Designing a nanobody against a Listeria XRE family regulator

The target is an XRE family transcriptional regulator from Listeria, possibly just one domain of it. The site combines helical surface with neighboring loops and the N-terminus.

Target sequence: MYVDINGLKKKISEKNKSINNVADYLGIDRSTFYRKLQNGGLTFTIREVHKIVDGIPLSKKEATEIFLCKKSLKCDKQKLVKN

Starting nanobody: QVQLQESGGGLVQPGGSLRLSCAASGSISSESLVGWYRQAPGKQREPVAISLSGGLTLYAEPVKGRFTISRDNAQNKVYLQMNSLKPEDTAVYYCWLATYTISDSSWGQGTQVTVSS

Computed backbone of the complex, before any changes:
């Protein structure tokens, strides 16, 4: 499963929220949230995934684009950058 | 740890339907993320459908409106109802389960679906 991290960051900004706002909502500190984003979202807990969808919020279309990201050039570049 | 076994694949004509099943060796909690992926010959494995908690289901654009993911917690099973099948849906279909993190997930061994005119 690949997560569109850049798409997630874009939606956070478009909804007038900050990384701190989202980290607080998830119940984790900012540095922990940054590390999860840097790891391509692979260390998000399933509970955190549910909270992200509900709390930003993400529409069905937006959640599909972010969490059903194909193993494409876009998602592969994020994975390669992460490690 | 959790073992997954798919079944229900086969050969079907375009416009036909199939129902895939996935049996889990352990309990599937309501908080678990379950899904279906597929891999066509010569292509990379791609997501098809994911079921989240609260009844939320997400579908890849090519299958939206034709495929339905569901689960039966009493039987530890996950299903994929596939309607209006197209030749482009020909692939090996894999069941997928994540209980804790996205990366700590389990895969089934796959079931072949062939849509041929």

All structures and binding outcomes here are computed, and none is measured. Numbering is sequential along each chain, with no antibody scheme.

The starting binder's CDR3 forms backbone hydrogen bonds with target L42, F44 and I46. Its CDR2 lies against target H50, K60, A63 and L68, and its framework E46 forms a salt bridge with target K70. Each mutant is built on the running best and compared with it.

What happens when the binder changes L to F at position 52 and Y to E at position 100? L52 in CDR2 packs against target H50, and Y100 in CDR3 shares a backbone hydrogen bond with target I46. The mutant is predicted to bind far more tightly and becomes the running best. F52 reaches target V49 and V53 as well as H50, while E100 keeps the backbone bond. The ring probably covers this largely nonpolar patch better, though either mutation could contribute.

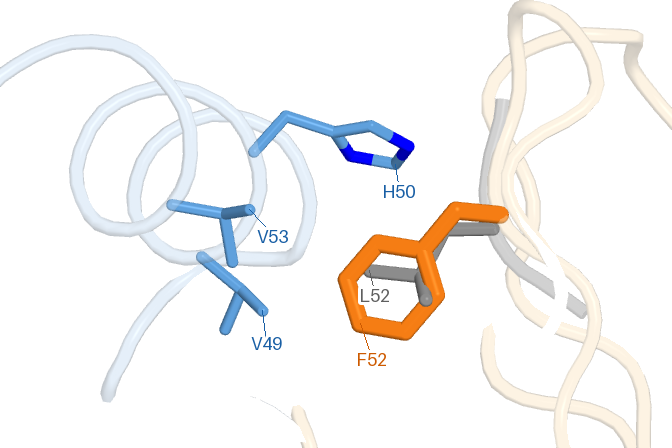
L to F at binder position 52 beside target V49, H50 and V53, with the old side chain gray, the new one orange and target residues blue. Throughout, dashed lines are the polar contacts of just the one model drawn; the text counts only contacts that most of the models share.

How does the binder fare with L to S at position 56 and I to F at position 102? L56 lies against target K60, while I102 in CDR3 nestles among target M1, L42 and V49. Predicted affinity is much lower. No reliable binding arrangement emerges. Phenylalanine may crowd the space that isoleucine fills, and serine offers less nonpolar surface.

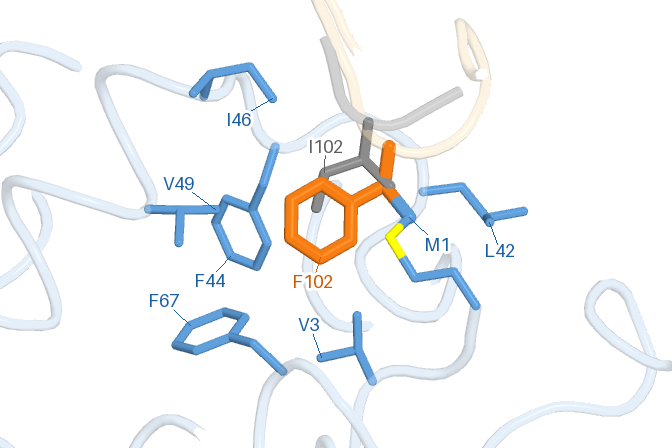
I to F at binder position 102, with target M1, L42, F44 and V49.

What about F to N at position 52 with W to F at position 96? F52 covers target V49, H50 and V53, and W96 in CDR3 touches target M1. The pair is expected to hurt greatly, and the model cannot place the binder with confidence. Polar asparagine likely suits the valines poorly, though the smaller ring at 96 may also matter.

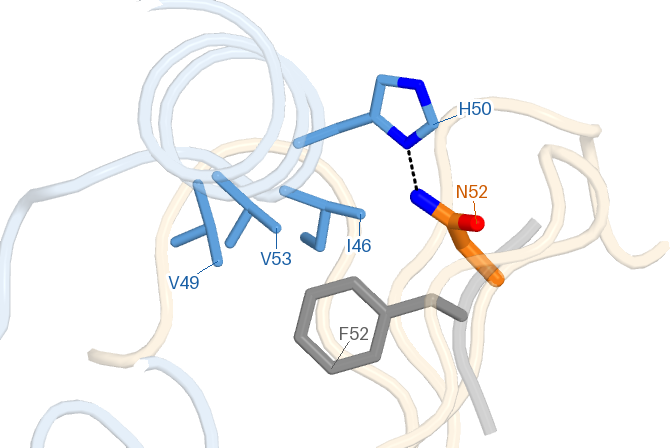
F to N at binder position 52, with target I46, V49, H50 and V53.

Does L to M at position 33 with T to W at position 57 help or hurt? L33 in CDR1 contacts target I46 and H50, and T57 has a backbone hydrogen bond to target K60. Predicted binding is sharply reduced. The complex is too uncertain to interpret, although tryptophan's bulk could disturb CDR2.

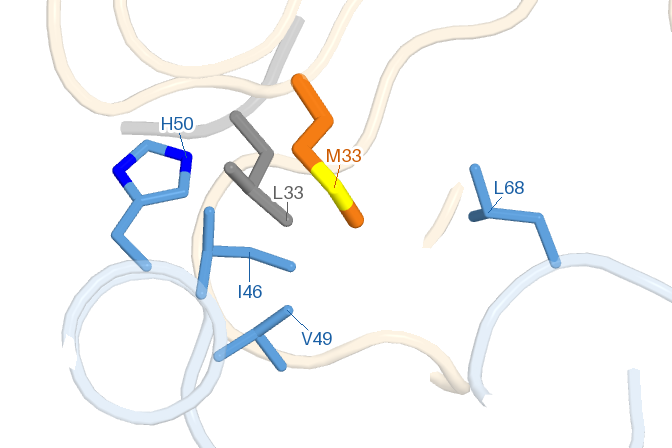
L to M at binder position 33, with target I46, V49 and H50.

What follows from L to A at position 33 and L to W at position 56? These leucines touch target I46 and H50, and target K60, respectively. The mutant is predicted to bind far more weakly. A33 retains only target I46, and W56 turns toward target H50 and V53, while binder F52 loses target V53. The tryptophan may be competing for the phenylalanine's patch.

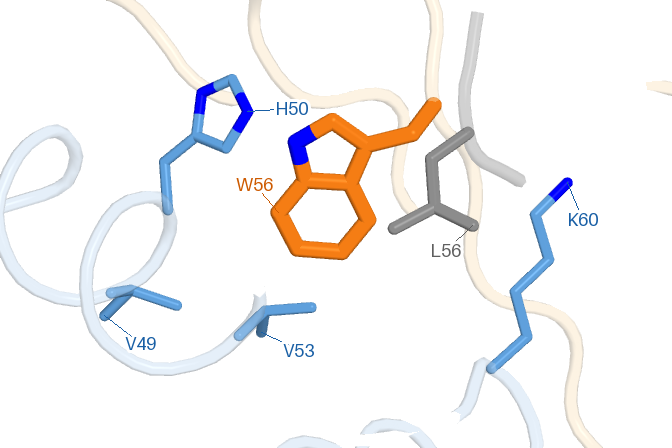
L to W at binder position 56, with target H50, V53 and K60.

Suppose the binder takes E to Y at position 31 and W to V at position 96: what then? E31 in CDR1 only grazes target I46, R47 and H50, while W96 rests on target M1. Predicted affinity falls steeply, with no dependable model of the complex. Both replacements of W96 tried so far are smaller, so its size may matter, but neither comes alone.

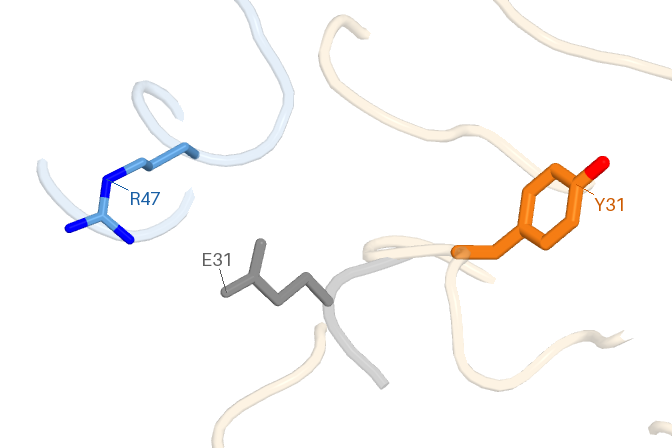
E to Y at binder position 31, overlaid on the earlier design's pose near target R47.

What is the effect of Y to S at position 59 and A to Y at position 98? Y59 brushes target T64 and L68, and A98 sits against target I46. These mutations are expected to reduce affinity greatly. The binder's placement becomes uncertain. Tyrosine may not fit where alanine's methyl group meets the target.

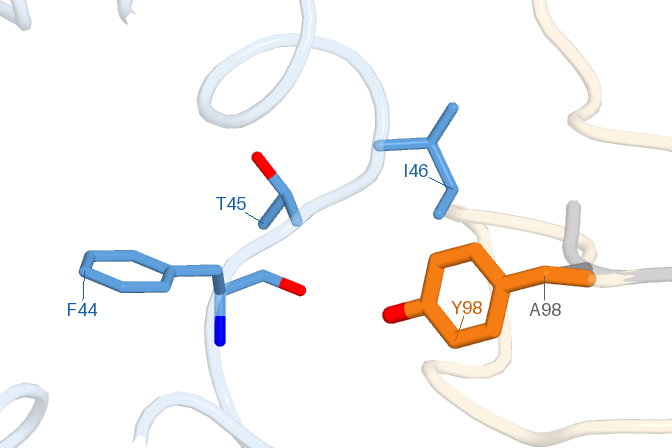
A to Y at binder position 98, overlaid on the earlier design's pose near target F44, T45 and I46.

How do F to I at position 52 and Y to Q at position 59 compare? F52 spans target V49, H50 and V53, whereas Y59 is only marginally involved. Predicted binding is much weaker. I52 keeps target H50 but loses the valines, and Q59 stays peripheral. Isoleucine is hydrophobic too, but apparently lacks the ring's reach.

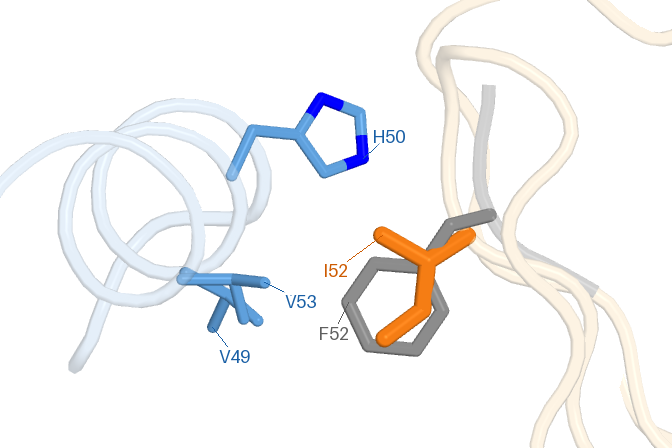
F to I at binder position 52, with target V49, H50 and V53.

What do S to F at position 53 and Y to F at position 59 bring? S53 hydrogen-bonds to target H50 through both backbone and side chain, and Y59 skims target T64 and L68. They are expected to hurt substantially. F53 touches the histidine without those bonds, F59 remains marginal, and binder F52 slips off target V53. A ring at 53 may push its neighbor out of place.

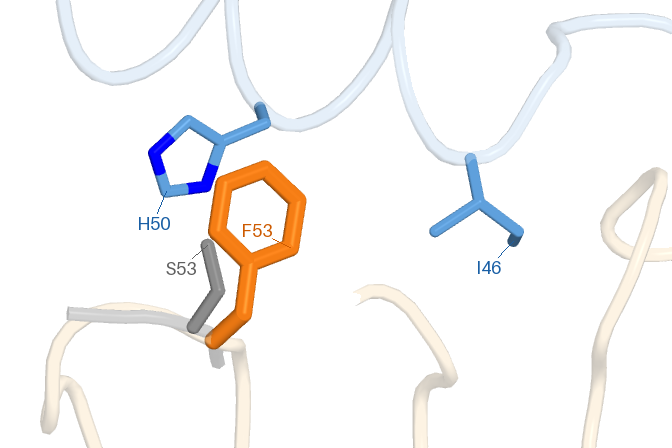
S to F at binder position 53, with target I46 and H50.

And if F to I at position 52 comes with Y to L at position 59? Again F52 lies across target V49, H50 and V53, with Y59 at the edge. Predicted affinity is far lower. I52 once more reaches only target H50, and L59 makes little contact. The same loss with a different partner points toward position 52.

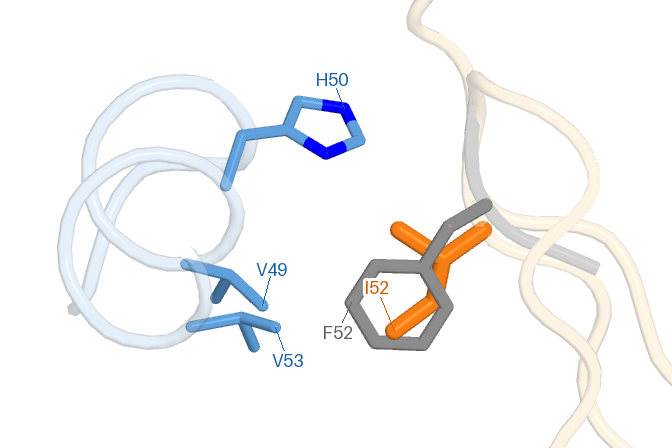
F to I at binder position 52, with target V49, H50 and V53.

Where do S to V at position 53 and T to S at position 57 lead? S53 hydrogen-bonds to target H50, and the T57 backbone to target K60. The mutant is predicted to bind much more weakly. Both positions lose their hydrogen bonds, although the binder's new valine still touches the histidine. Its branched side chain may shift the loop.

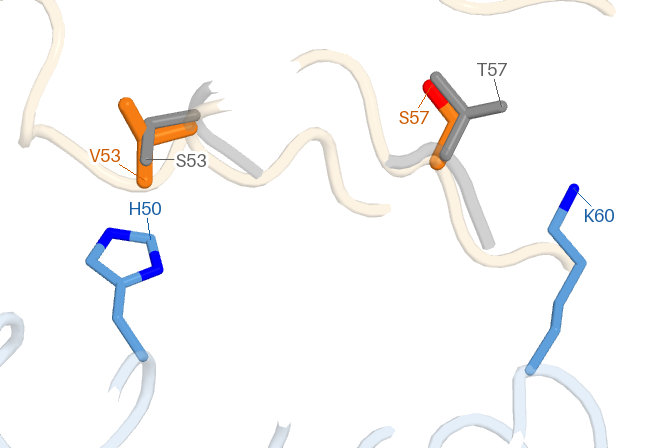
S to V at binder position 53 and T to S at 57, with target H50 and K60.

What about L to T at position 33 and S to N at position 53? Both original residues contact target H50, and L33 also meets target I46. Predicted binding is greatly reduced, and no trustworthy arrangement is found. Threonine offers less nonpolar surface, and asparagine needs more room than serine, so either could be responsible.

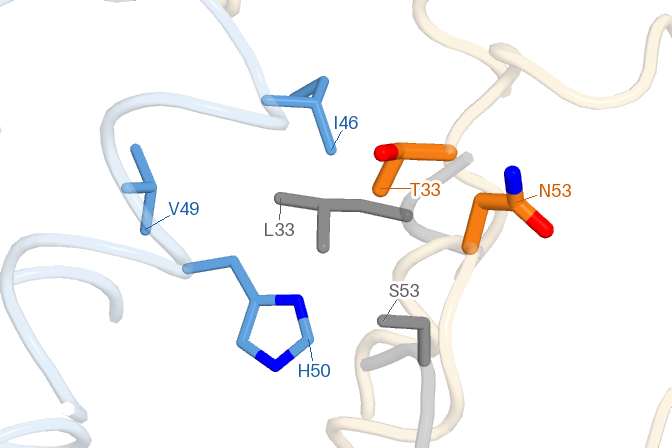
L to T at binder position 33 and S to N at 53, with target I46, V49 and H50.

How does the binder respond to L to I at position 58 and Y to F at position 59? L58 lies against target K60, A63 and L68, with Y59 just reaching target T64 and L68. Predicted affinity is lower, though less drastically than in the preceding mutants. I58 trades target K60 for T64, and F59 stays peripheral. Leucine's shape may fit better, but the contacts give no clear explanation.

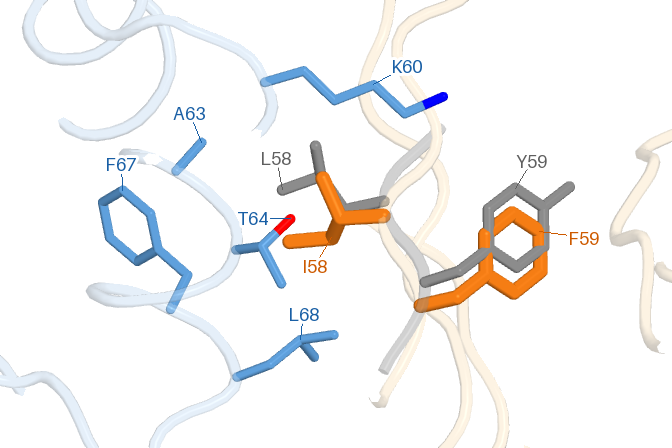
L to I at binder position 58 and Y to F at 59, with target K60, A63, T64 and L68.

What results from T to W at position 57 and I to Y at position 102? The T57 backbone bonds to target K60, and I102 packs among target M1, L42 and V49. The pair is expected to reduce affinity sharply, and the binder cannot be confidently positioned. This echoes the earlier aromatic mutations at both positions, so crowding is plausible at either.

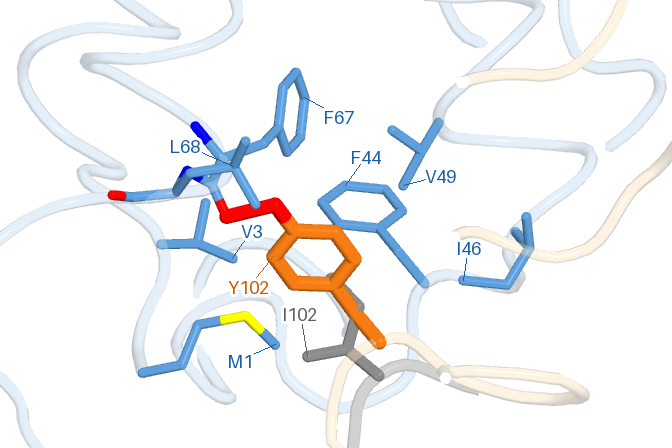
I to Y at binder position 102, with target M1, V3, F44 and V49.

What happens with E to M at position 31 and S to G at position 53? E31 lightly touches target I46, R47 and H50, while S53 hydrogen-bonds to H50. Predicted binding is improved, and this mutant becomes the running best. M31 packs against target H50 and hydrogen-bonds to it through the backbone, while G53 has no lasting target contact. The serine's bonds thus seem replaceable, and glycine may leave room for CDR1 to engage the histidine, though the two effects cannot be separated.

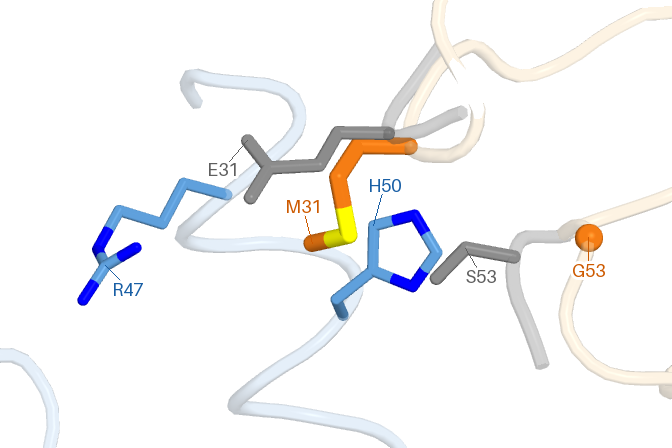
E to M at binder position 31 and S to G at 53, with target R47 and H50.

How do M to L at position 31 and F to L at position 52 fare? M31 engages target H50, and F52 covers target V49, H50 and V53. The mutant is predicted to bind far more weakly. L31 preserves the methionine's contacts, but L52 gives up the ring's packing and makes only a backbone hydrogen bond to target H50. Position 52 is again the likelier cause.

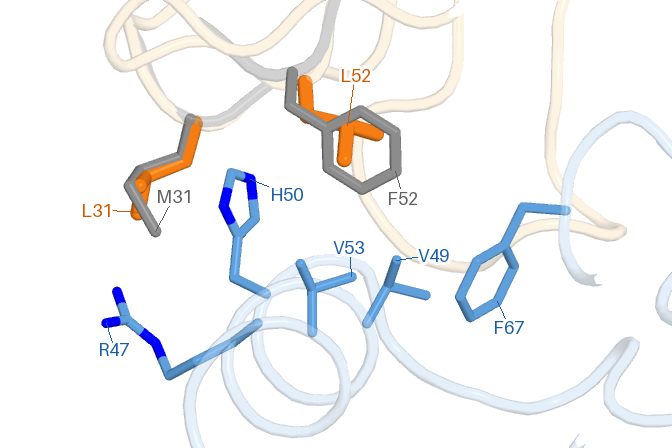
F to L at binder position 52 and M to L at 31, with target V49, H50 and V53.

The best design overall carries M31, F52, G53 and E100. It has a confidently modelled interface and is predicted to bind far more tightly than the start.

Final nanobody: QVQLQESGGGLVQPGGSLRLSCAASGSISSMSLVGWYRQAPGKQREPVAISFGGGLTLYAEPVKGRFTISRDNAQNKVYLQMNSLKPEDTAVYYCWLATETISDSSWGQGTQVTVSS

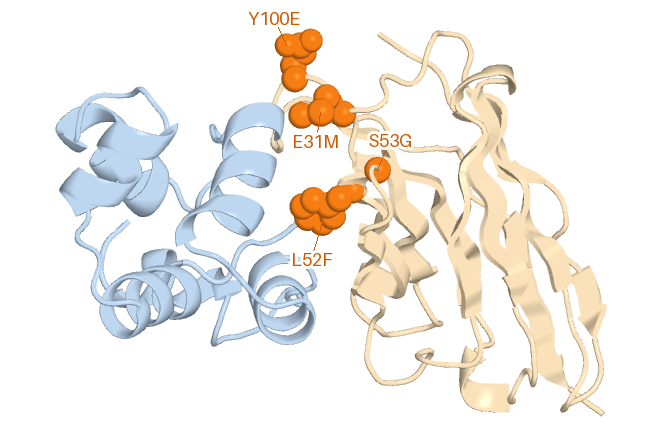
The whole final complex, with the target pale blue, the binder pale orange and side chains that differ from the start as orange spheres.

Against this target, the predictions most consistently favor phenylalanine at binder position 52, spanning target V49, H50 and V53. Beside it they favor glycine at 53 paired with methionine at 31, which engages target H50. They also favor keeping the binder's nonpolar contacts: L33 and the small A98 on target I46, W96 on target M1, L58 on target A63 and L68, and I102 among target M1, L42 and V49. Binder positions 100, 102 and 103 supply backbone hydrogen bonds, with glutamate tolerated at 100. The salt bridge from binder E46 to target K70 persists, though it is never tested.

The predictions disfavor aliphatic or small polar replacements at 52, side chains larger than serine at 53, smaller ones at 96, and aromatic bulk at 56, 57, 98 or 102. Because every mutant pairs two mutations, these single-position preferences remain inferences.